Student: The target is a cyclic nucleotide-binding domain-containing protein from Nocardioides, possibly just one domain of it: MSRTRIDTLRRLAPFSGCSDKELRRLDSLLDQAEVPAGKQLTAVGQHGTQAFVIVEGAAEARIGERHLASFGPGDVIGEMALLDRRASRVATVVTTAPTTVLVMDPRSFESVMAQFPSVARHIATVLAQRLRLADTAPASELAG

The starting binder is a nanobody: EVQLVESGGGLVQAGGSLRLSCVASGITISGSTLAWYRQPPGNERDWVATIGGSSTAYADSVKGRFTVSRDNAKNTLYLQMNSLEPEDTATYYCWDNLARIWGQGTLVTVSS

The predicted pose of the binder on its target:
Amino acid sequence: MSRTRIDTLRRLAPFSGCSDKELRRLDSLLDQAEVPAGKQLTAVGQHGTQAFVIVEGAAEARIGERHLASFGPGDVIGEMALLDRRASRVATVVTTAPTTVLVMDPRSFESVMAQFPSVARHIATVLAQRLRLADTAPASELAG
Amino acid sequence: EVQLVESGGGLVQAGGSLRLSCVASGITISGSTLAWYRQPPGNERDWVATIGGSSTAYADSVKGRFTVSRDNAKNTLYLQMNSLEPEDTATYYCWDNLARIWGQGTLVTVSS
Repeated sequence: MSRTRIDTLRRLAPFSGCSDKELRRLDSLLDQAEVPAGKQLTAVGQHGTQAFVIVEGAAEARIGERHLASFGPGDVIGEMALLDRRASRVATVVTTAPTTVLVMDPRSFESVMAQFPSVARHIATVLAQRLRLADTAPASELAG
Repeated sequence: EVQLVESGGGLVQAGGSLRLSCVASGITISGSTLAWYRQPPGNERDWVATIGGSSTAYADSVKGRFTVSRDNAKNTLYLQMNSLEPEDTATYYCWDNLARIWGQGTLVTVSS
């Protein structure tokens, strides 16, 4: 496996707590895709239920015309639908620049969450912070 | 209360430079993905640049001319804008992805 690939993973926030041994195992669970600007990320996957980690580039999520989120390197996209399989996915995620993503189908996502505690902890921490911040503002004033 | 406040806009001649600032309060920006957007008069808000961790991304229209950066000690996001063109005229907004809030915007007018 390439040393450059491991260095790339190490620099991304979800994986920054992983050991070198963990990163080598993690690499075997992740696919990579190159996506042009203006493309819907849900269309990159085979059946639309996937999670992504941005390596380089940018994307945004919208519900209709309402801006929901802006994603950059290290951000995880689509994890909520995989964590809560009852949640419906209503947001459209579109790249705003040429973007490199790591891709996880449901099986790979489950393996990552089960086998890499630092990754799971990172995802949980981000979600907890977002919940705390949402509790301090009216929902009508939040873009997401 | 979490707030983002942009400043540094103004009137500038084509070819000139400006540096925009976005000061955050009520939230620490060091752990967030941050972005600049702009809204030209009579148009929708367009993405300009994003900074996440140590990595950046830019819209094609601004690559090589604009640089996004942050100063964690000052809790401030910056946009250095060089070689400005009249097409860069817009109200510029910052966005914090963790808090999912916009700033109130700062107007940049580039005259020919």

Where do they meet?

Tutor: All structures and binding effects here are inferred by computation, not observed. Numbering is sequential along each chain, rather than by an antibody scheme. The site spans the target's strand residues H67 to F71, nearby loops including P73, and a helix bearing Q129, R130 and L133. The binder's CDR3 lies against the strand and helix, and CDR2 meets the loops. Its framework residues Y37, W47 and W102 also make contact, and T33 in CDR1 hydrogen-bonds to the target's D75.

Student: Each step tests a binder substitution against the incumbent, the best design so far. What does A57S in CDR2 do?

Tutor: It is predicted to be severely damaging. A57 rests against the target's G57, and with serine the binder cannot be placed reliably. A hydroxyl may be unwelcome where a methyl group fits closely.

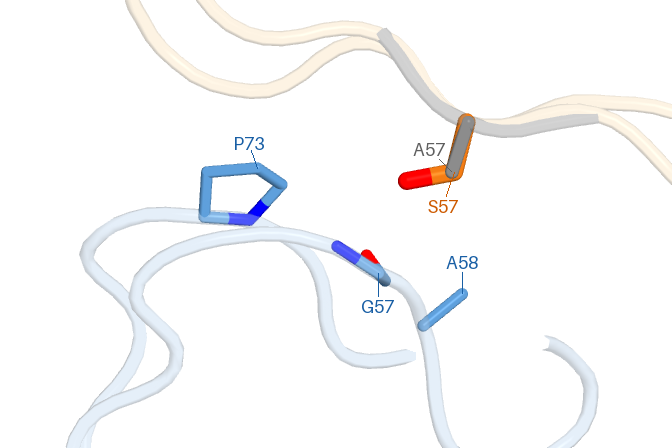
A57S overlaid on the earlier pose near target G57, A58 and P73, with the old side chain gray, the new one orange and target residues blue. Throughout, dashed lines are the polar contacts of just the one model drawn; a bond that most other predictions lack is treated as absent in the text.

Student: And N97T, in CDR3?

Tutor: The calculation strongly disfavors it. N97 lies against the target's A69 and S70 and hydrogen-bonds to the S70 backbone. Threonine gives no dependable binding geometry; although polar, it may lack the reach and shape for that bond.

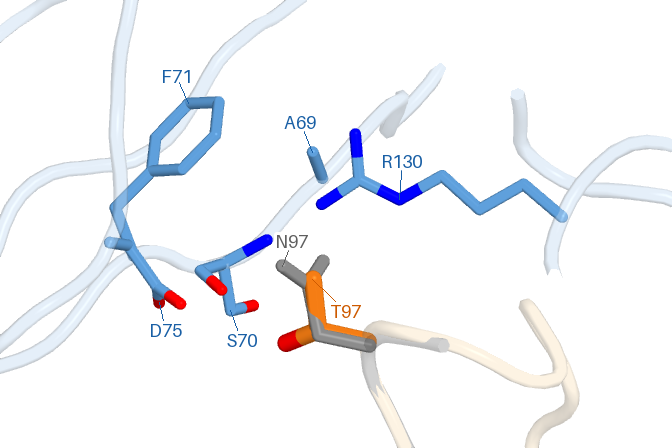
N97T overlaid on the earlier pose near target A69, S70 and F71.

Student: What about S55G in CDR2?

Tutor: The modelled interface improves greatly, making this the incumbent. S55 sits against the target's P73, which glycine only grazes. The binder's neighboring S54 now touches the target's L12 and hydrogen-bonds to the backbone of R11 and A13, although the binder's W95 loses its hydrogen bond to S70. Removing the side chain plausibly lets the loop settle into a better fit.

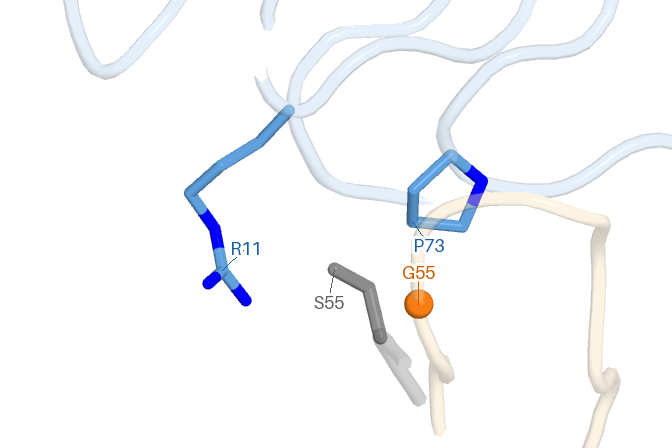
S55G with target R11 and P73.

Student: How does N97L fare?

Tutor: It is far inferior by the score. Leucine keeps contact with the target's A69 but loses S70, including the backbone hydrogen bond. It resembles asparagine in shape, which suggests that the polar amide matters.

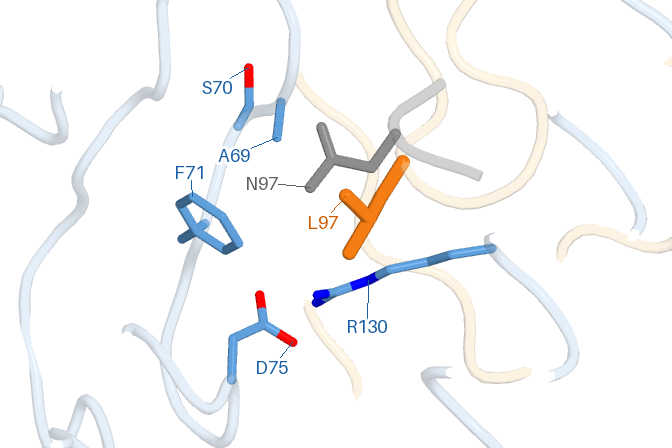
N97L with target A69, S70 and F71.

Student: What happens with T56V in CDR2?

Tutor: It is predicted to be advantageous and joins S55G in the incumbent. Either residue only skims the target's P73, so direct contact does not explain the gain. Elsewhere, the binder's T50 comes against the target's S70 and F71, and its G53 forms a backbone-to-backbone hydrogen bond with P73. Replacing a hydroxyl with a methyl may adjust how the loop sits.

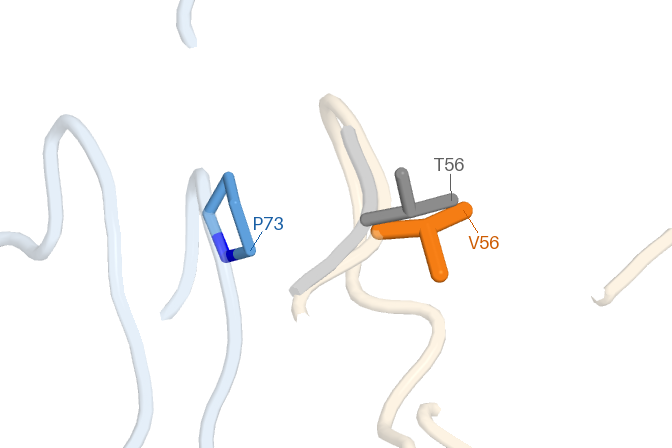
T56V with target P73.

Student: And S54N, in the same loop?

Tutor: That is computed to be highly unfavorable. S54 touches the target's L12, hydrogen-bonds to the backbone of R11 and A13, and pairs its own backbone with that of P73. Asparagine leaves the placement of the binder uncertain, perhaps because it is too large for this spot.

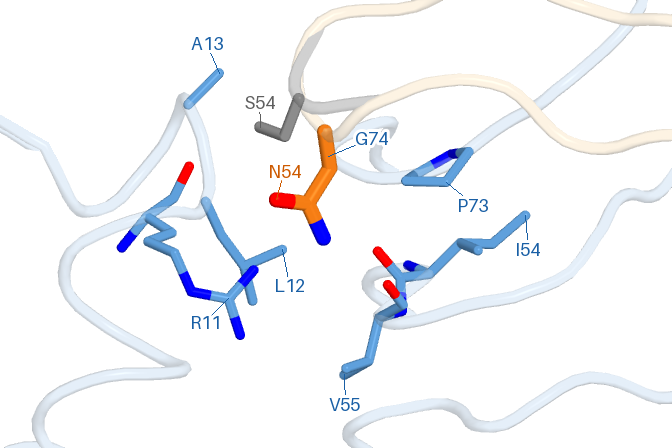
S54N overlaid on the earlier pose near target R11, L12, A13 and P73.

Student: What does G55Y do?

Tutor: The modelled interface deteriorates sharply. Glycine makes only glancing contact with the target's P73, and with tyrosine no convincing complex emerges. The loop probably cannot house a ring while staying close to the target.

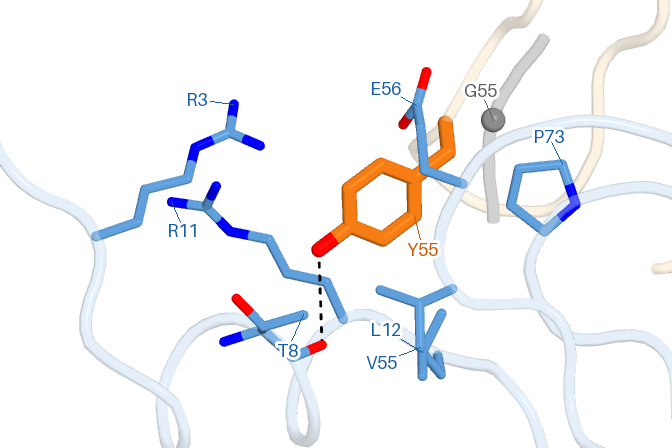
G55Y with target R11, L12, E56 and P73.

Student: And G55S, restoring the original residue?

Tutor: It is strongly disfavored by the calculation. Serine leans on the target's P73 again and the binder shifts. T50 loses the target's S70 and F71, G53 loses its bond to P73, and the binder's R100 approaches the similarly positive R130 of the target. One added contact apparently costs several others.

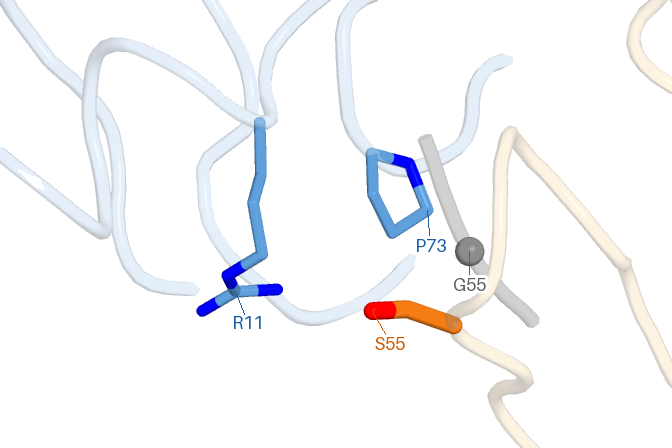
G55S with target R11 and P73.

Student: How about L98Q in CDR3?

Tutor: It is predicted to be very damaging. L98 nestles against Q129, R130 and L133 on the target's helix, whereas the glutamine variant has no trustworthy placement. Leucine likely suits L133 and the nonpolar stems of the other residues better than an amide does.

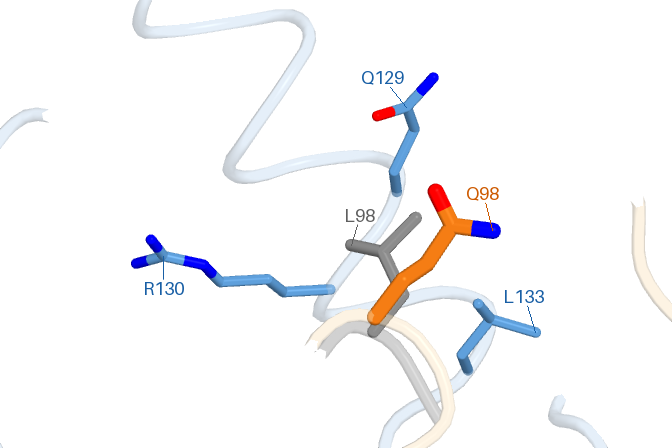
L98Q overlaid on the earlier pose near target Q129, R130 and L133.

Student: What comes of G53P in CDR2?

Tutor: By the score it is much inferior. G53 hydrogen-bonds through its backbone to the target's P73, and with proline the model finds no reliable arrangement. Proline restricts backbone angles and lacks an amide hydrogen, and either could disrupt this loop.

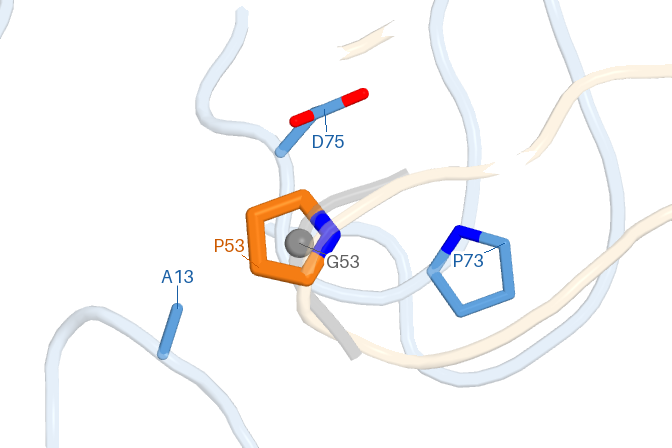
G53P overlaid on the earlier pose near target A13, P73 and D75.

Student: And N97I?

Tutor: It is computed to be very unfavorable, and the binder's position becomes uncertain. Isoleucine's side chain cannot reproduce asparagine's hydrogen bond to the target's S70 backbone. Together with threonine and leucine, this suggests that the position needs both polarity and suitable geometry.

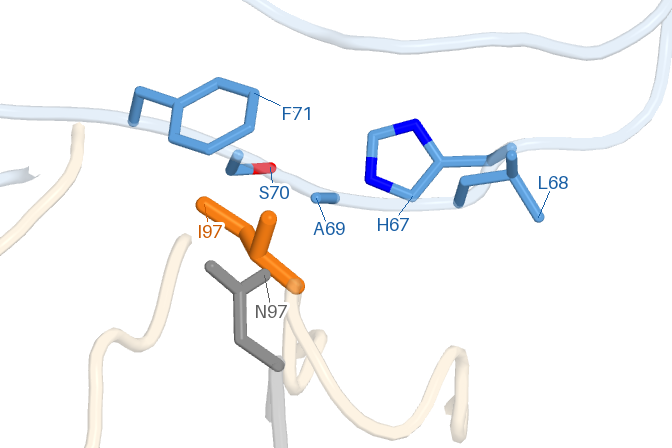
N97I overlaid on the earlier pose near target L68, A69 and S70.

Student: What about R100Q in CDR3?

Tutor: The calculation favors it, so the incumbent now carries S55G, T56V and R100Q. Arginine only brushes the target's L68, while glutamine hydrogen-bonds to its backbone. A shorter, neutral amide seems well suited to that strand. Removing the charge might also help near the target's R130, though that repulsion is not evident in the design being replaced.

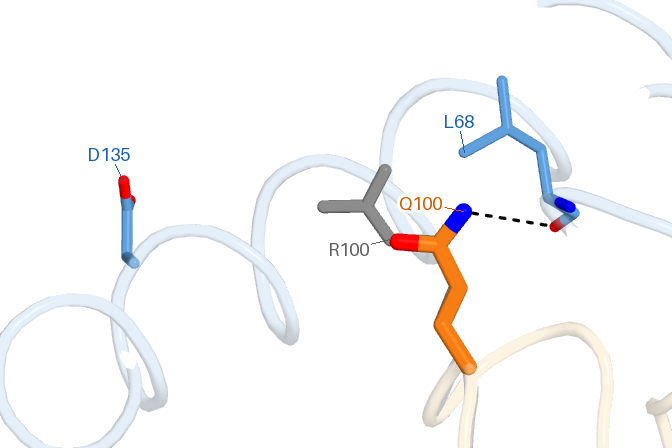
R100Q with target L68 and D135.

Student: How does L98D do?

Tutor: The modelled interface deteriorates badly. Leucine's contacts with the target's Q129 and L133 vanish, and aspartate finds no lasting partner. The binder moves, its W95 leaves the target's L68 and A69, and G53 loses its bond to P73. As with glutamine, a polar group seems a poor replacement for a hydrophobic anchor.

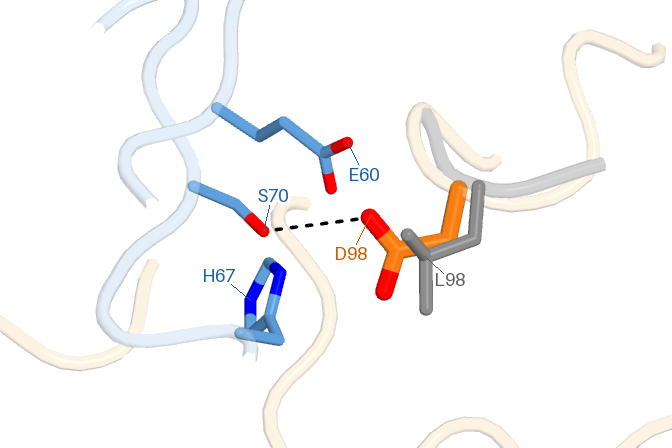
L98D with target E60, H67 and S70, the old binder overlaid on the new pose.

Student: And G55S, now that Q100 is present?

Tutor: Again it is far inferior by the score. Serine presses on the target's P73 and the binder shifts, losing the same T50 and G53 contacts, though its T33 gains contact with the target's F71. The penalty therefore does not require repulsion from R100.

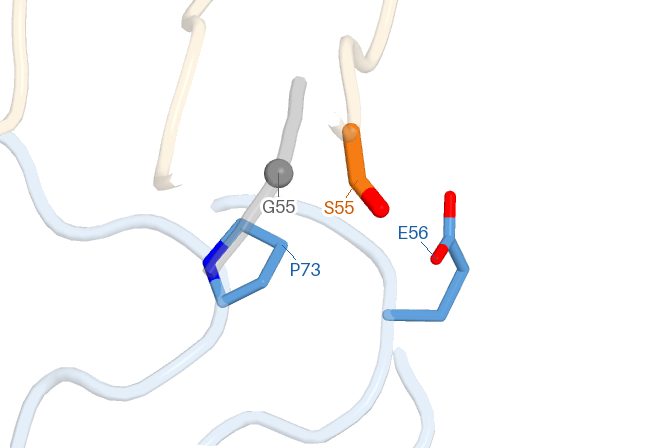
G55S with target E56 and P73.

Student: What does G55K give?

Tutor: It is heavily disfavored by the calculation. Glycine's light touch on the target's P73 gives way to a complex that cannot be modelled reliably. Small, aromatic and flexible charged side chains all do worse here, pointing to a need for glycine's minimal size or backbone freedom.

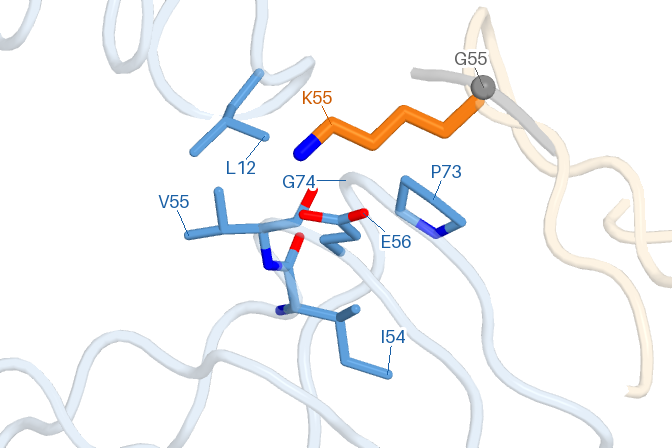
G55K overlaid on the earlier pose near target V55, E56 and P73.

Student: How about S54E?

Tutor: It is predicted to be highly damaging. Glutamate touches the target's L12 and P73 but loses serine's hydrogen bonds to R11, A13 and P73. The binder's T50 also parts from S70 and F71. Like asparagine, glutamate may be too bulky to let the loop sit closely.

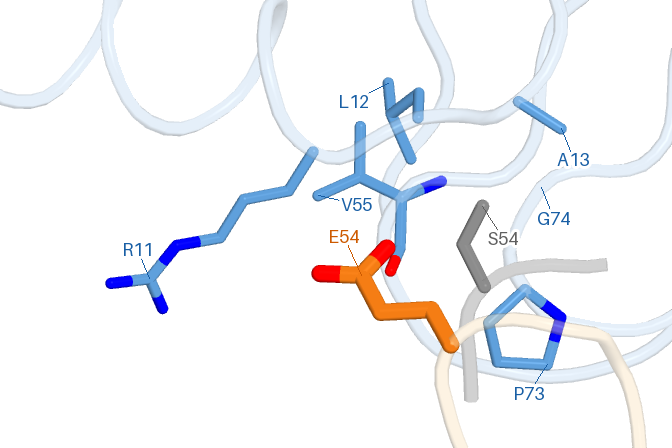
S54E with target R11, L12, A13 and P73.

Student: And T50N, in CDR2?

Tutor: It is computed to be unfavorable, though less severely. Threonine lies against the target's S70 and F71, and asparagine trades this for a hydrogen bond to the F71 backbone. The binder's G53 and S54 both lose their backbone bonds to P73, so the new bond apparently does not repay the disturbance.

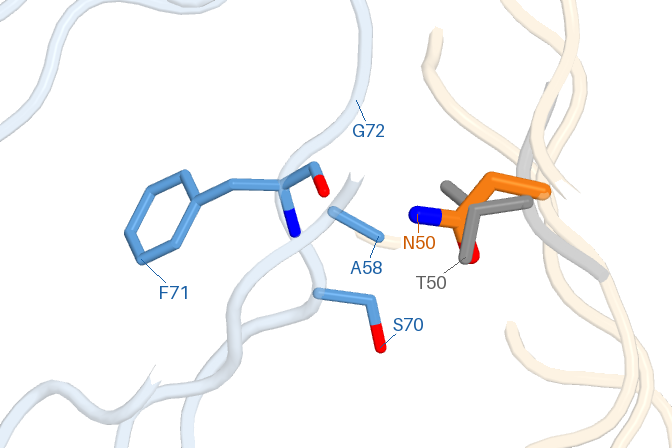
T50N with target S70, F71 and G72.

Student: What happens with S54G?

Tutor: It is predicted to be tolerated, scoring about the same, and the incumbent stays. Glycine keeps the backbone bond to the target's P73 but gives up R11, L12 and A13. Meanwhile, the binder's G53 gains a backbone bond to A13, and its T50 touches the target's G72. These may compensate, suggesting that smallness matters more than the hydroxyl.

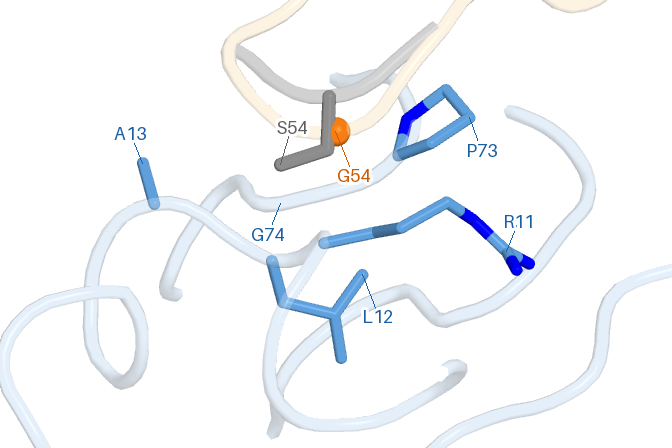
S54G with target R11, L12, A13 and P73.

Student: Which design is best overall?

Tutor: The one carrying S55G, T56V and R100Q. It is far superior to the start by the score, and its interface is predicted with confidence: EVQLVESGGGLVQAGGSLRLSCVASGITISGSTLAWYRQPPGNERDWVATIGGSGVAYADSVKGRFTVSRDNAKNTLYLQMNSLEPEDTATYYCWDNLAQIWGQGTLVTVSS

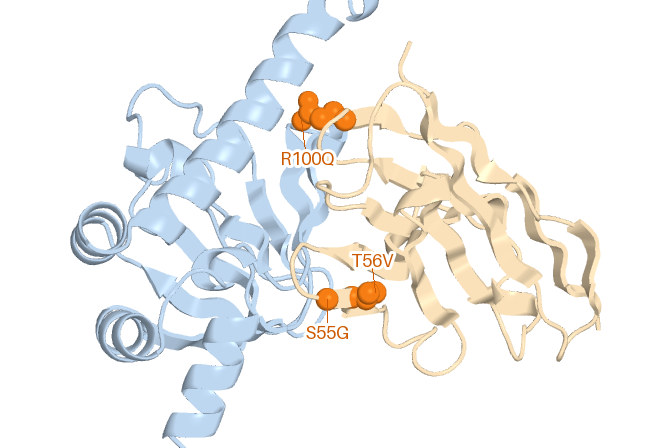
The final complex, with the target pale blue, the binder pale orange and side chains that differ from the start as orange spheres.

Student: So what does this target want from a binder?

Tutor: The predictions favor a compact CDR2 whose backbone pairs with the target's P73. That means G53, serine or glycine at 54, and G55, supported by T50, V56 and A57. In CDR3, they favor the amides of N97 and Q100 for bonding to the backbone of the target's S70 and L68, and hydrophobic L98 against the helix at Q129 and L133.

The binder's aromatic residues also carry the modelled interface, although no step tests them. Y37 hydrogen-bonds to the target's E60 and S70, W47 covers A58, T96 and A97, W95 lies along H67 to A69, and W102 meets H67. T33, also untested, bonds to D75.

The calculations argue against proline at binder position 53, anything larger than serine at 54, side chains at 55, serine at 57, replacing the amide at 97, and polar residues at 98. They also caution against gaining a local contact, as with T50N or G55S, at the cost of the loop's backbone bonds to the target.